Designing a minibinder against methenyltetrahydrofolate cyclohydrolase

The target is methenyltetrahydrofolate cyclohydrolase from Clostridia, or possibly one domain of it.

Target sequence: MGFEKDQISDFLAKLASSSAVPGGGGAAALASALSAALNSMVFNLTIGKKGYDNLNKEEQENVEKALEYSTLKLQDFQKFINKDGEAFSTLMESYRLPKNSDEEKEHRRKMISEGLYNAMMVPYSLMKETVELMEHILTAAKFGNSNVISDAGVSAMLAYSAVESCMLNVMINYKALKDEKYKEVENESIALVFKAENLKNEIMNIVYEKIMGYKKN

Starting minibinder, 89 residues: MSEESLEEFLEYLGKDPKIARRFVEFLERRGRAKGLSKIAEAVESYFKSMSESQRRKFLAVFRRQYEKAEDPEDKKDILLAIEVVEKLL

Folding the sequences together gives this model.
């Protein structure tokens, strides 16, 4: 699977088709990648400009670290597009395993359980990393070049949508696992969505204040 | 929650009483989507599955934010969370 290497129109055609992959998890990963790209763009248009030069040293260092993080995550998030598809395909293969003997039934049960776990952990990991990116989007909203402040807002909205989308895929696979030891994944996912919503609202308030001269409710 | 993730989240909740209050309201909204009609039920649903150690850590943060809160509405929501978590200990 090399979905991240597709022309945009080819990826969208596959996503829109009856093909089992890519799916909603691949779309979420693409949204996170778009967010990282936009955040990187804001910082690349900030460093070396008058507004950046007026920042204190600590603020400048935070901007530089945030660019480094966003650029790294742009590459990593693209890999999640394939990871999601691969986890789904492996899970579907496990459901097709033979079940004619006790040994085969036990092997199949273990592979389905492992497949469900991996299918849960891909969107869970993407969710965690996307929420971390959102802390750097807040840096872009605060200290980024005002000429592209709307792009920090678009970045935040895409990241938040990716987090909420990941939550859906985590919960579907968590439910199918039927194993209480993974309850901590559910609890952390709820906390991550809360943090993402709060960060999105904080970022958007800053963005609208800078664009319009008022705060959004 | 892993120990690292819990400590990061507790630090976040501890930044401002308004964040703690917003978390209580967030749990209420999520509970309504599950058919839980009362805010106390939604809060209980979240904390019930945690270990006693984790609930005590959340309780400590909520108590500190309750003392720091100046807005009566923030105090009200945070107090509800305290009462629910205490019942689960």
């Amino acid at each position: 699977m090399g979905f991240e290497k597709d022309q945009i129109s080819d990826f969208l055609a596959k996503l829109a088709s009856s093909s089992a992959v890519p799916g909603g998890g691949g779309a979420a990963a693409l949204a996170s990648a778009l967010s990282a790209a936009l955040n990187s763009m804001v910082f690349n248009l900030t460093i070396g400009k008058k507004g950046y030069d007026n920042l204190n040293k600590e603020e400048q260092e935070n901007v530089e670290k945030a660019l480094e993080y966003s650029t790294l995550k742009l590459q990593d998030f693209q890999k999640f597009i394939n990871k999601d598809g691969e986890a789904f395909s492996t899970l579907m293969e496990s459901y097709r395993l033979p079940k004619n003997s006790d040994e085969e039934k036990e092997h199949r049960r273990k592979m389905i359980s492992e497949g469900l776990y991996n299918a849960m952990m891909v969107p869970y990991s993407l969710m965690k990393e996307t929420v971390e990116l959102m802390e750097h989007i807040l840096t872009a909203a605060k200290f980024g070049n005002s000429n592209v402040i709307s792009d920090a807002g678009v970045s935040a909205m895409l990241a938040y949508s990716a987090v909420e989308s990941c939550m859906l895929n985590v919960m579907i696979n968590y439910k199918a696992l039927k194993d209480e030891k993974y309850k901590e994944v559910e609890n952390e996912s709820i906390a991550l969505v809360f943090k993402a919503e709060n960060l999105k609202n904080e970022i958007m308030n800053i963005v609208y204040e800078k664009i319009m001269g008022y705060k959004k409710n | 929650m892993s120990e690292e993730s819990l400590e990061e989240f507790l630090e976040y909740l501890g930044k401002d009483p308004k964040i703690a209050r917003r978390f209580v309201e967030f749990l209420e909204r999520r509970g309504r989507a599950k058919g839980l009609s009362k805010i106390a039920e939604a809060v209980e649903s979240y904390f019930k599955s945690m270990s006693e150690s984790q609930r005590r850590k959340f309780l400590a943060v909520f108590r500190r934010q309750y003392e720091k809160a100046e807005d009566p509405e923030d105090k009200k929501d945070i107090l509800l969370a305290i009462e629910v978590v205490e019942k689960l200990l």

The site is helical. The target's Ile190, Ala191, Val193 and Phe194 form a nonpolar patch, bordered by polar and charged residues such as Lys183, Asn187, Glu188, Glu197 and Asn198.

Every structure and effect described here comes from a computer prediction, not a measurement. Each mutant is made from, and compared with, the best design so far, called the working design.

What happens when the binder's loop residue Met50 is swapped to Phe?

Result: Computed binding goes up. Both side chains rest against the target's Asn187, so the contacts show no clear cause, though a flat, rigid ring may fit there better than a flexible chain. Phe50 joins the working design.

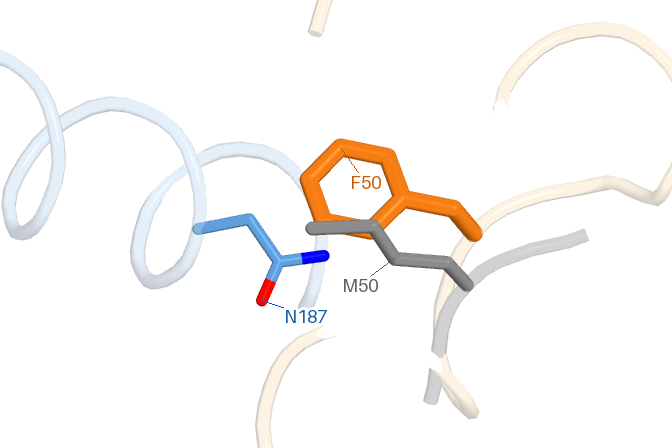
Binder Met50 to Phe, with the old side chain in gray, the new one in orange and the target's Asn187 in blue. Dashes in these pictures mark polar contacts in a single prediction; some don't hold up in repeat predictions, and the text doesn't count them.

How does the binder fare with Phe26 to Asn in helix 2 and Ser49 to Thr in a loop?

Result: The mutant scores far below the working design. Phe26 covers the target's Ile190, Val193 and Phe194, whereas Asn reaches only Phe194. Thr49 keeps serine's contacts, and the binder's Lys34 gains a salt bridge to the target's Glu186. Poorer coverage of the nonpolar patch is the likeliest cause, although neither swap is isolated.

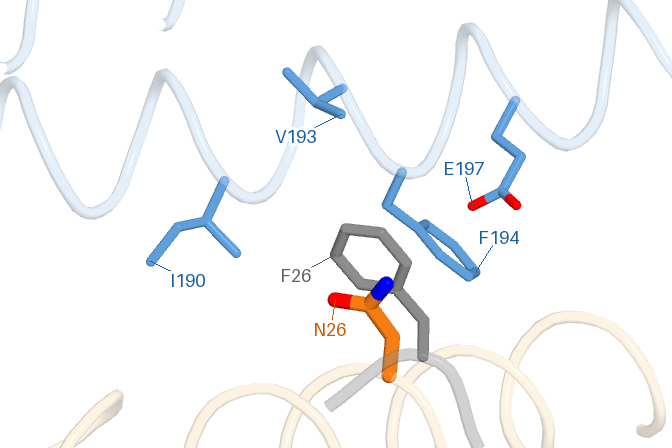
Binder Phe26 to Asn, beside the target's Ile190, Val193, Phe194 and Glu197.

What about the binder swaps Val24 to Ala in helix 2, Lys38 to Thr in a loop and Val84 to Ala in helix 5?

Result: Together they are computed to be favorable, and all are carried forward. None of these positions holds a steady contact with the target before or after, so the contacts leave the gain unexplained.

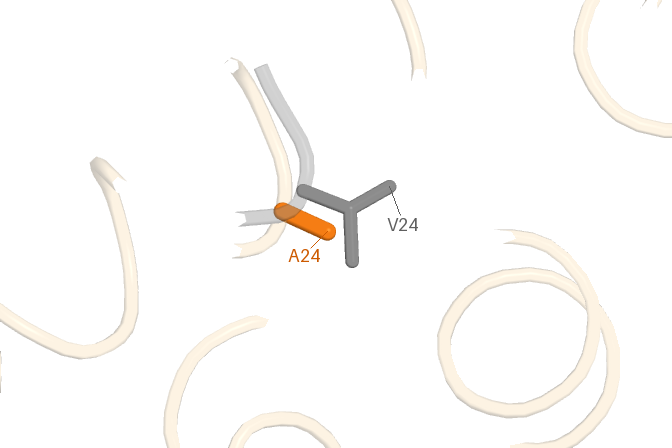
Binder Val24 to Ala, with no target residue near enough to be drawn.

What does Met1 to Leu do at the binder's amino terminus?

Result: Computed binding goes down, and Met1 stays. Either side chain lies against the target's Glu188, so the contacts offer no reason for the drop.

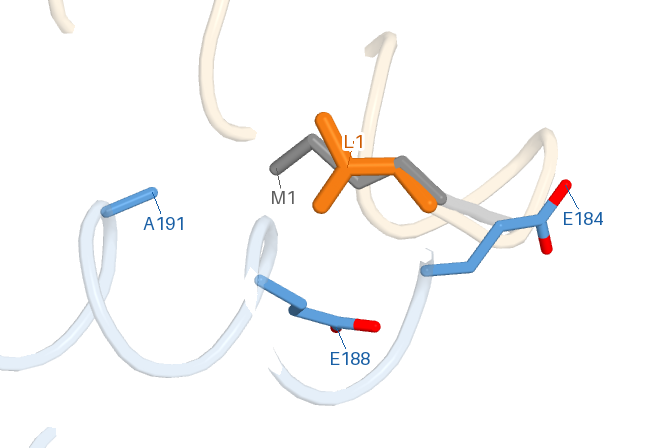
Binder Met1 to Leu, near the target's Glu184, Glu188 and Ala191.

How does the binder respond to Phe26 to Met alone?

Result: The swap is predicted to be very damaging and is dropped. Met still touches the target's Ile190 and Phe194 but loses Val193. Being nonpolar is apparently not enough here, and the patch seems to suit the breadth and rigidity of a phenyl ring.

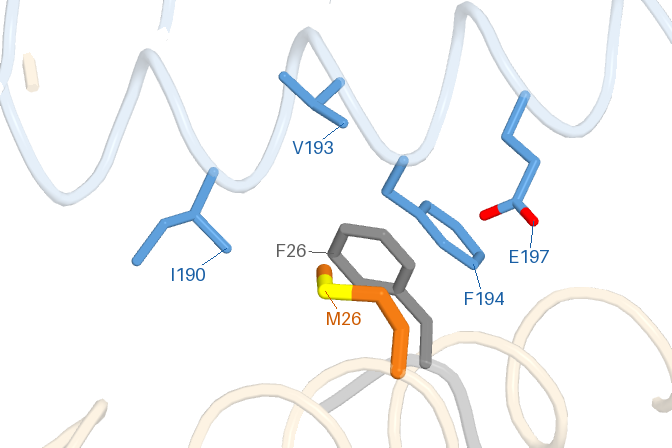
Binder Phe26 to Met, with the target's Ile190, Val193, Phe194 and Glu197.

What follows from Tyr46 to Ile in the binder's helix 3?

Result: Computed binding goes down sharply, so Tyr46 remains. Tyrosine sits against the target's Asn187 and Ile190 and hydrogen bonds to the Asn187 backbone. The shorter Ile has no hydroxyl and only grazes those residues, so lost reach and the lost bond probably both contribute.

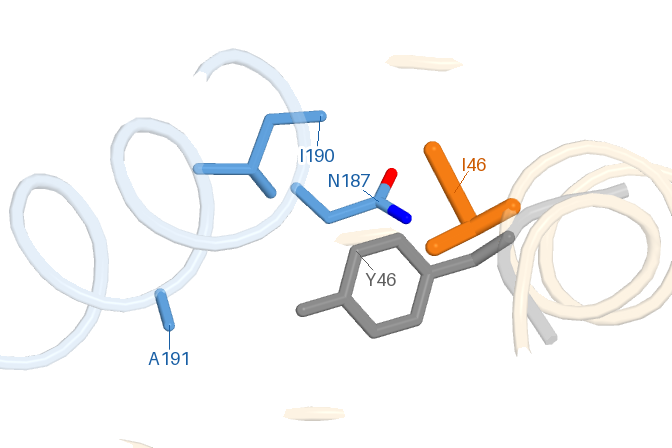
Binder Tyr46 to Ile, with the target's Asn187, Ile190 and Ala191.

What if the binder combines Tyr12 to Ile in helix 1 with Phe26 to Met and Ser49 to Tyr?

Result: This mutant scores far below the working design. It cannot be placed reliably on the target, so its contacts are unknown. In the working design, Tyr12 lies along the target's Phe194, Lys195 and Asn198, hydrogen bonding to the last. Met26 is already unfavorable alone, which leaves the effect of the other swaps open.

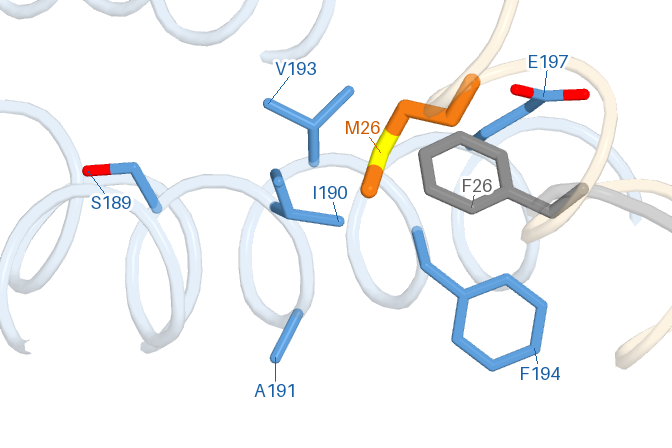
Binder Phe26 to Met, with the mutant laid onto the earlier design's pose near the target's Ile190, Val193, Phe194 and Glu197.

What is the effect of Lys34 to His in the binder's helix 2?

Result: It is computed to be unfavorable, and Lys34 is retained. Lysine sits near the like charge of the target's Lys183, while His makes no lasting target contact. Removing a repulsion might be expected to help, so the contacts do not account for this outcome.

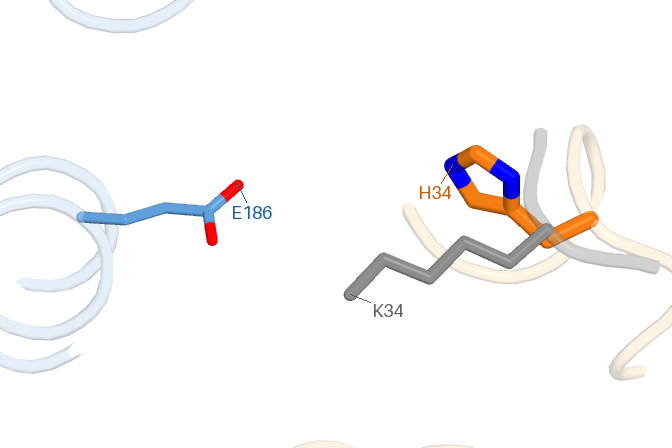
Binder Lys34 to His, near the target's Glu186.

How does the binder do with Ser5 to Ala in helix 1 and Arg22 to Lys in helix 2?

Result: The pair is predicted to be advantageous and enters the working design. Ala5 still touches the target's Glu188 but gives up serine's hydrogen bond to it. Lys22 stays against the target's Phe194 without arginine's hydrogen bond to Asn198. Those bonds therefore look dispensable. Alanine's preference for helices may help, but neither swap can be credited alone.

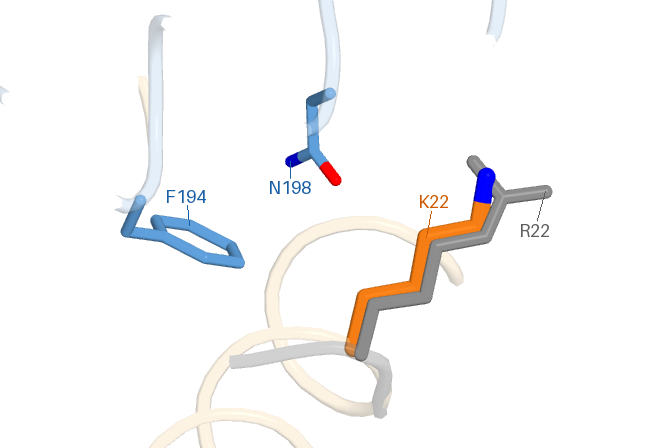
Binder Arg22 to Lys, beside the target's Phe194 and Asn198.

What comes of Lys22 to Arg, Phe26 to His and Tyr46 to Phe together in the binder?

Result: Computed binding goes down steeply, and none is kept. Arg22 regains its bond to the target's Asn198. His26 touches the target's Val193 and Phe194 and hydrogen bonds to the Ile190 backbone, but lacks the contact Phe26 now makes with Glu197. Phe46 loses the bond to the target's Asn187 backbone.

Elsewhere, the binder's Ser2 and Ala5 lose their hold on the target's Glu188, and its Tyr12 no longer bonds to Asn198. A more polar ring at 26 and the missing hydroxyl at 46 are both plausible causes.

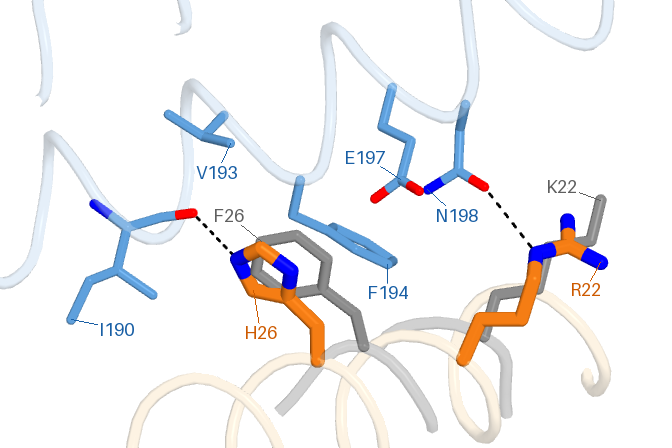
Binder Phe26 to His and Lys22 to Arg, with the target's Ile190, Val193, Phe194, Glu197 and Asn198.

Where do Ala5 to Leu, Phe26 to Val and Ser49 to Thr leave the binder?

Result: The combination is computed to be strongly unfavorable and is set aside. The prediction gives no trustworthy arrangement of the complex. Val may be too short to span the target's Val193, Phe194 and Glu197 as Phe26 does, though the other swaps could contribute.

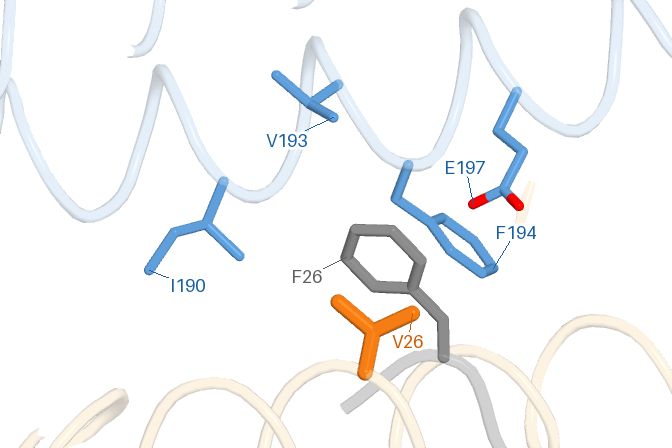
Binder Phe26 to Val, with the target's Ile190, Val193, Phe194 and Glu197.

What happens with Lys22 to Leu and Leu27 to Ile, both in the binder's helix 2?

Result: The mutant scores far below the working design. Position 22 still meets the target's Phe194, and position 27 still only brushes Ile190. The binder's Phe26 gains contact with Ile190, while its Ser2 loses a backbone hydrogen bond to the target's Glu188. These small shifts do not readily explain so large a fall.

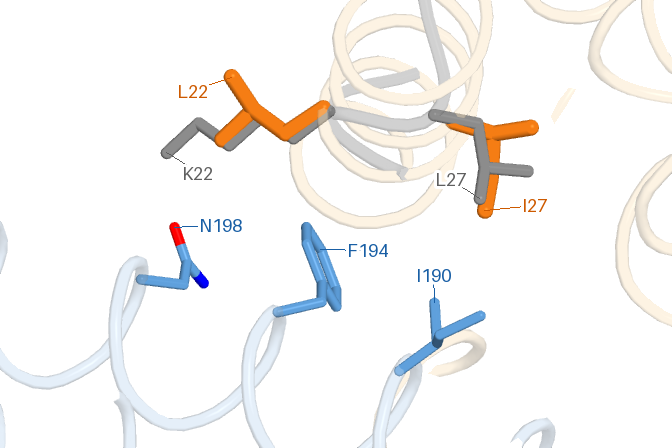
Binder Lys22 to Leu and Leu27 to Ile, near the target's Ile190, Phe194 and Asn198.

What about pairing Tyr12 to Gln with Phe50 to Ile in the binder?

Result: This is predicted to be severely damaging, and the working design stands. The mutant's position on the target is too uncertain to assign contacts. Removing one ring from the target's Phe194 and Lys195 and another from Asn187 may loosen both ends of the interface.

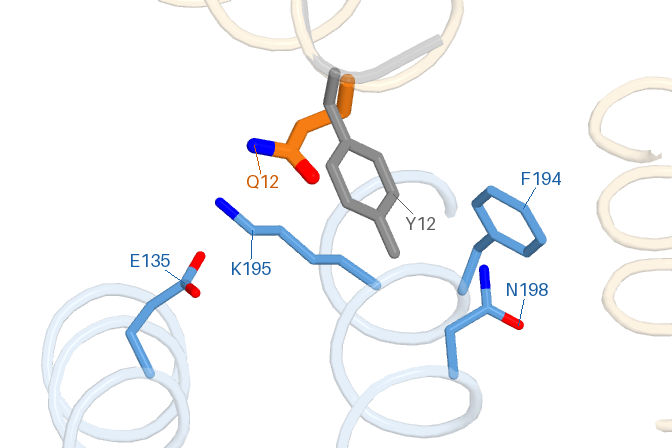
Binder Tyr12 to Gln, with the mutant laid onto the earlier design's pose near the target's Glu135, Phe194, Lys195 and Asn198.

How do Phe23 to Met and Arg30 to Gln in the binder's helix 2 fare alongside Tyr46 to Phe?

Result: Computed binding goes far down, and the swaps are discarded. Met23 keeps the contact with the target's Phe194, but neutral Gln30 loses arginine's salt bridge to Glu164. Phe46 touches the target's Ile190 but leaves Asn187, and the binder's Ser2 again loses its bond to Glu188. Any of these changes could matter.

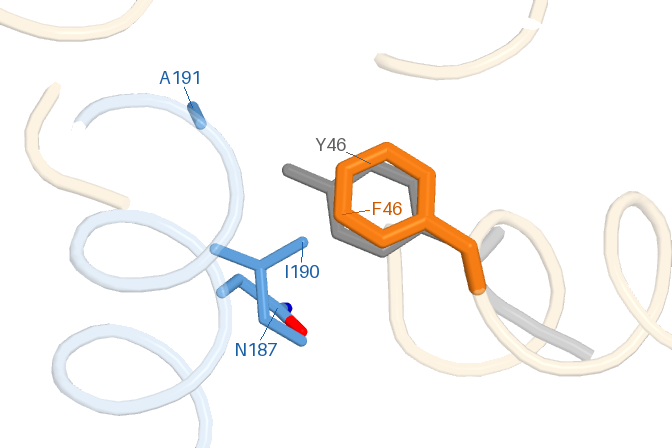
Binder Tyr46 to Phe, with the target's Asn187, Ile190 and Ala191.

What do Tyr12 to Phe and Tyr46 to Phe do to the binder?

Result: The pair is computed to be highly unfavorable, so both tyrosines stay. The rings keep their packing partners, but the hydrogen bonds to the target's Asn198 and Asn187 backbone disappear. New contacts, including binder Phe26 with target Ile190 and a salt bridge from binder Lys34 to target Glu186, do not compensate. Since only the hydroxyls are removed, at least one of them appears important.

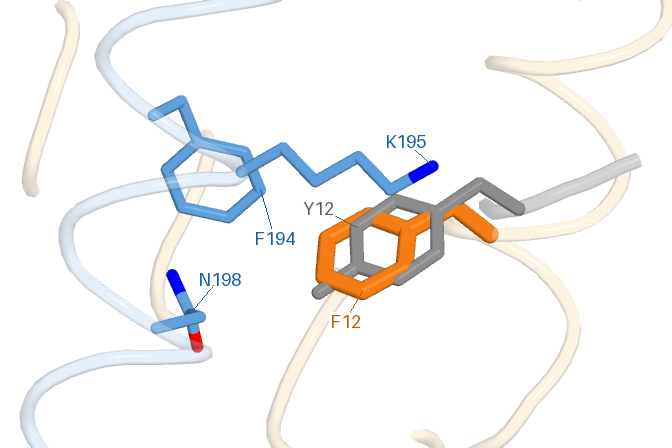
Binder Tyr12 to Phe, beside the target's Phe194, Lys195 and Asn198.

The best design overall carries Ser5 to Ala, Arg22 to Lys, Val24 to Ala, Lys38 to Thr, Met50 to Phe and Val84 to Ala. It scores far above the starting design, and its interface is predicted with confidence.

Final sequence: MSEEALEEFLEYLGKDPKIARKFAEFLERRGRAKGLSTIAEAVESYFKSFSESQRRKFLAVFRRQYEKAEDPEDKKDILLAIEAVEKLL

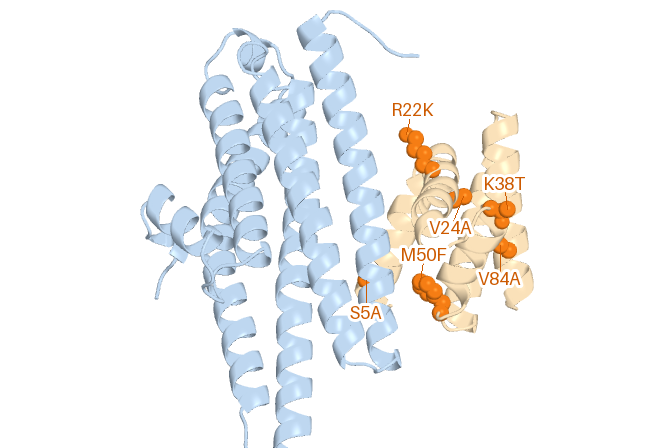
The whole final complex, with the target in pale blue, the binder in pale orange and side chains that differ from the start as orange spheres.

Against this target, the predictions favor a binder that surrounds the target's Phe194 with aromatic rings and hydrocarbon chains, supplied here by Phe9, Tyr12, Ile19, Lys22, Phe23 and Phe26. Binder position 26 does best with Phe: Met alone is very damaging to computed binding, and mutants containing Asn, His or Val there also fall far behind.

Around that patch, the predictions favor Tyr at binder positions 12 and 46, where it both packs and hydrogen bonds to the target's Asn198 and Asn187 backbone respectively, and Phe over Met at 50. The binder's Arg29 and Arg30 pair with the target's Glu197 and Glu164, though neither is tested alone. Ala5 with Lys22 is favored as a group, as are Ala24, Thr38 and Ala84 away from the interface.

The binder swaps to avoid, by these predictions, are those that remove the ring at 26 or 46, strip both tyrosine hydroxyls, or combine Leu22 with Ile27. Leu at 1 and His at 34 carry smaller computed costs.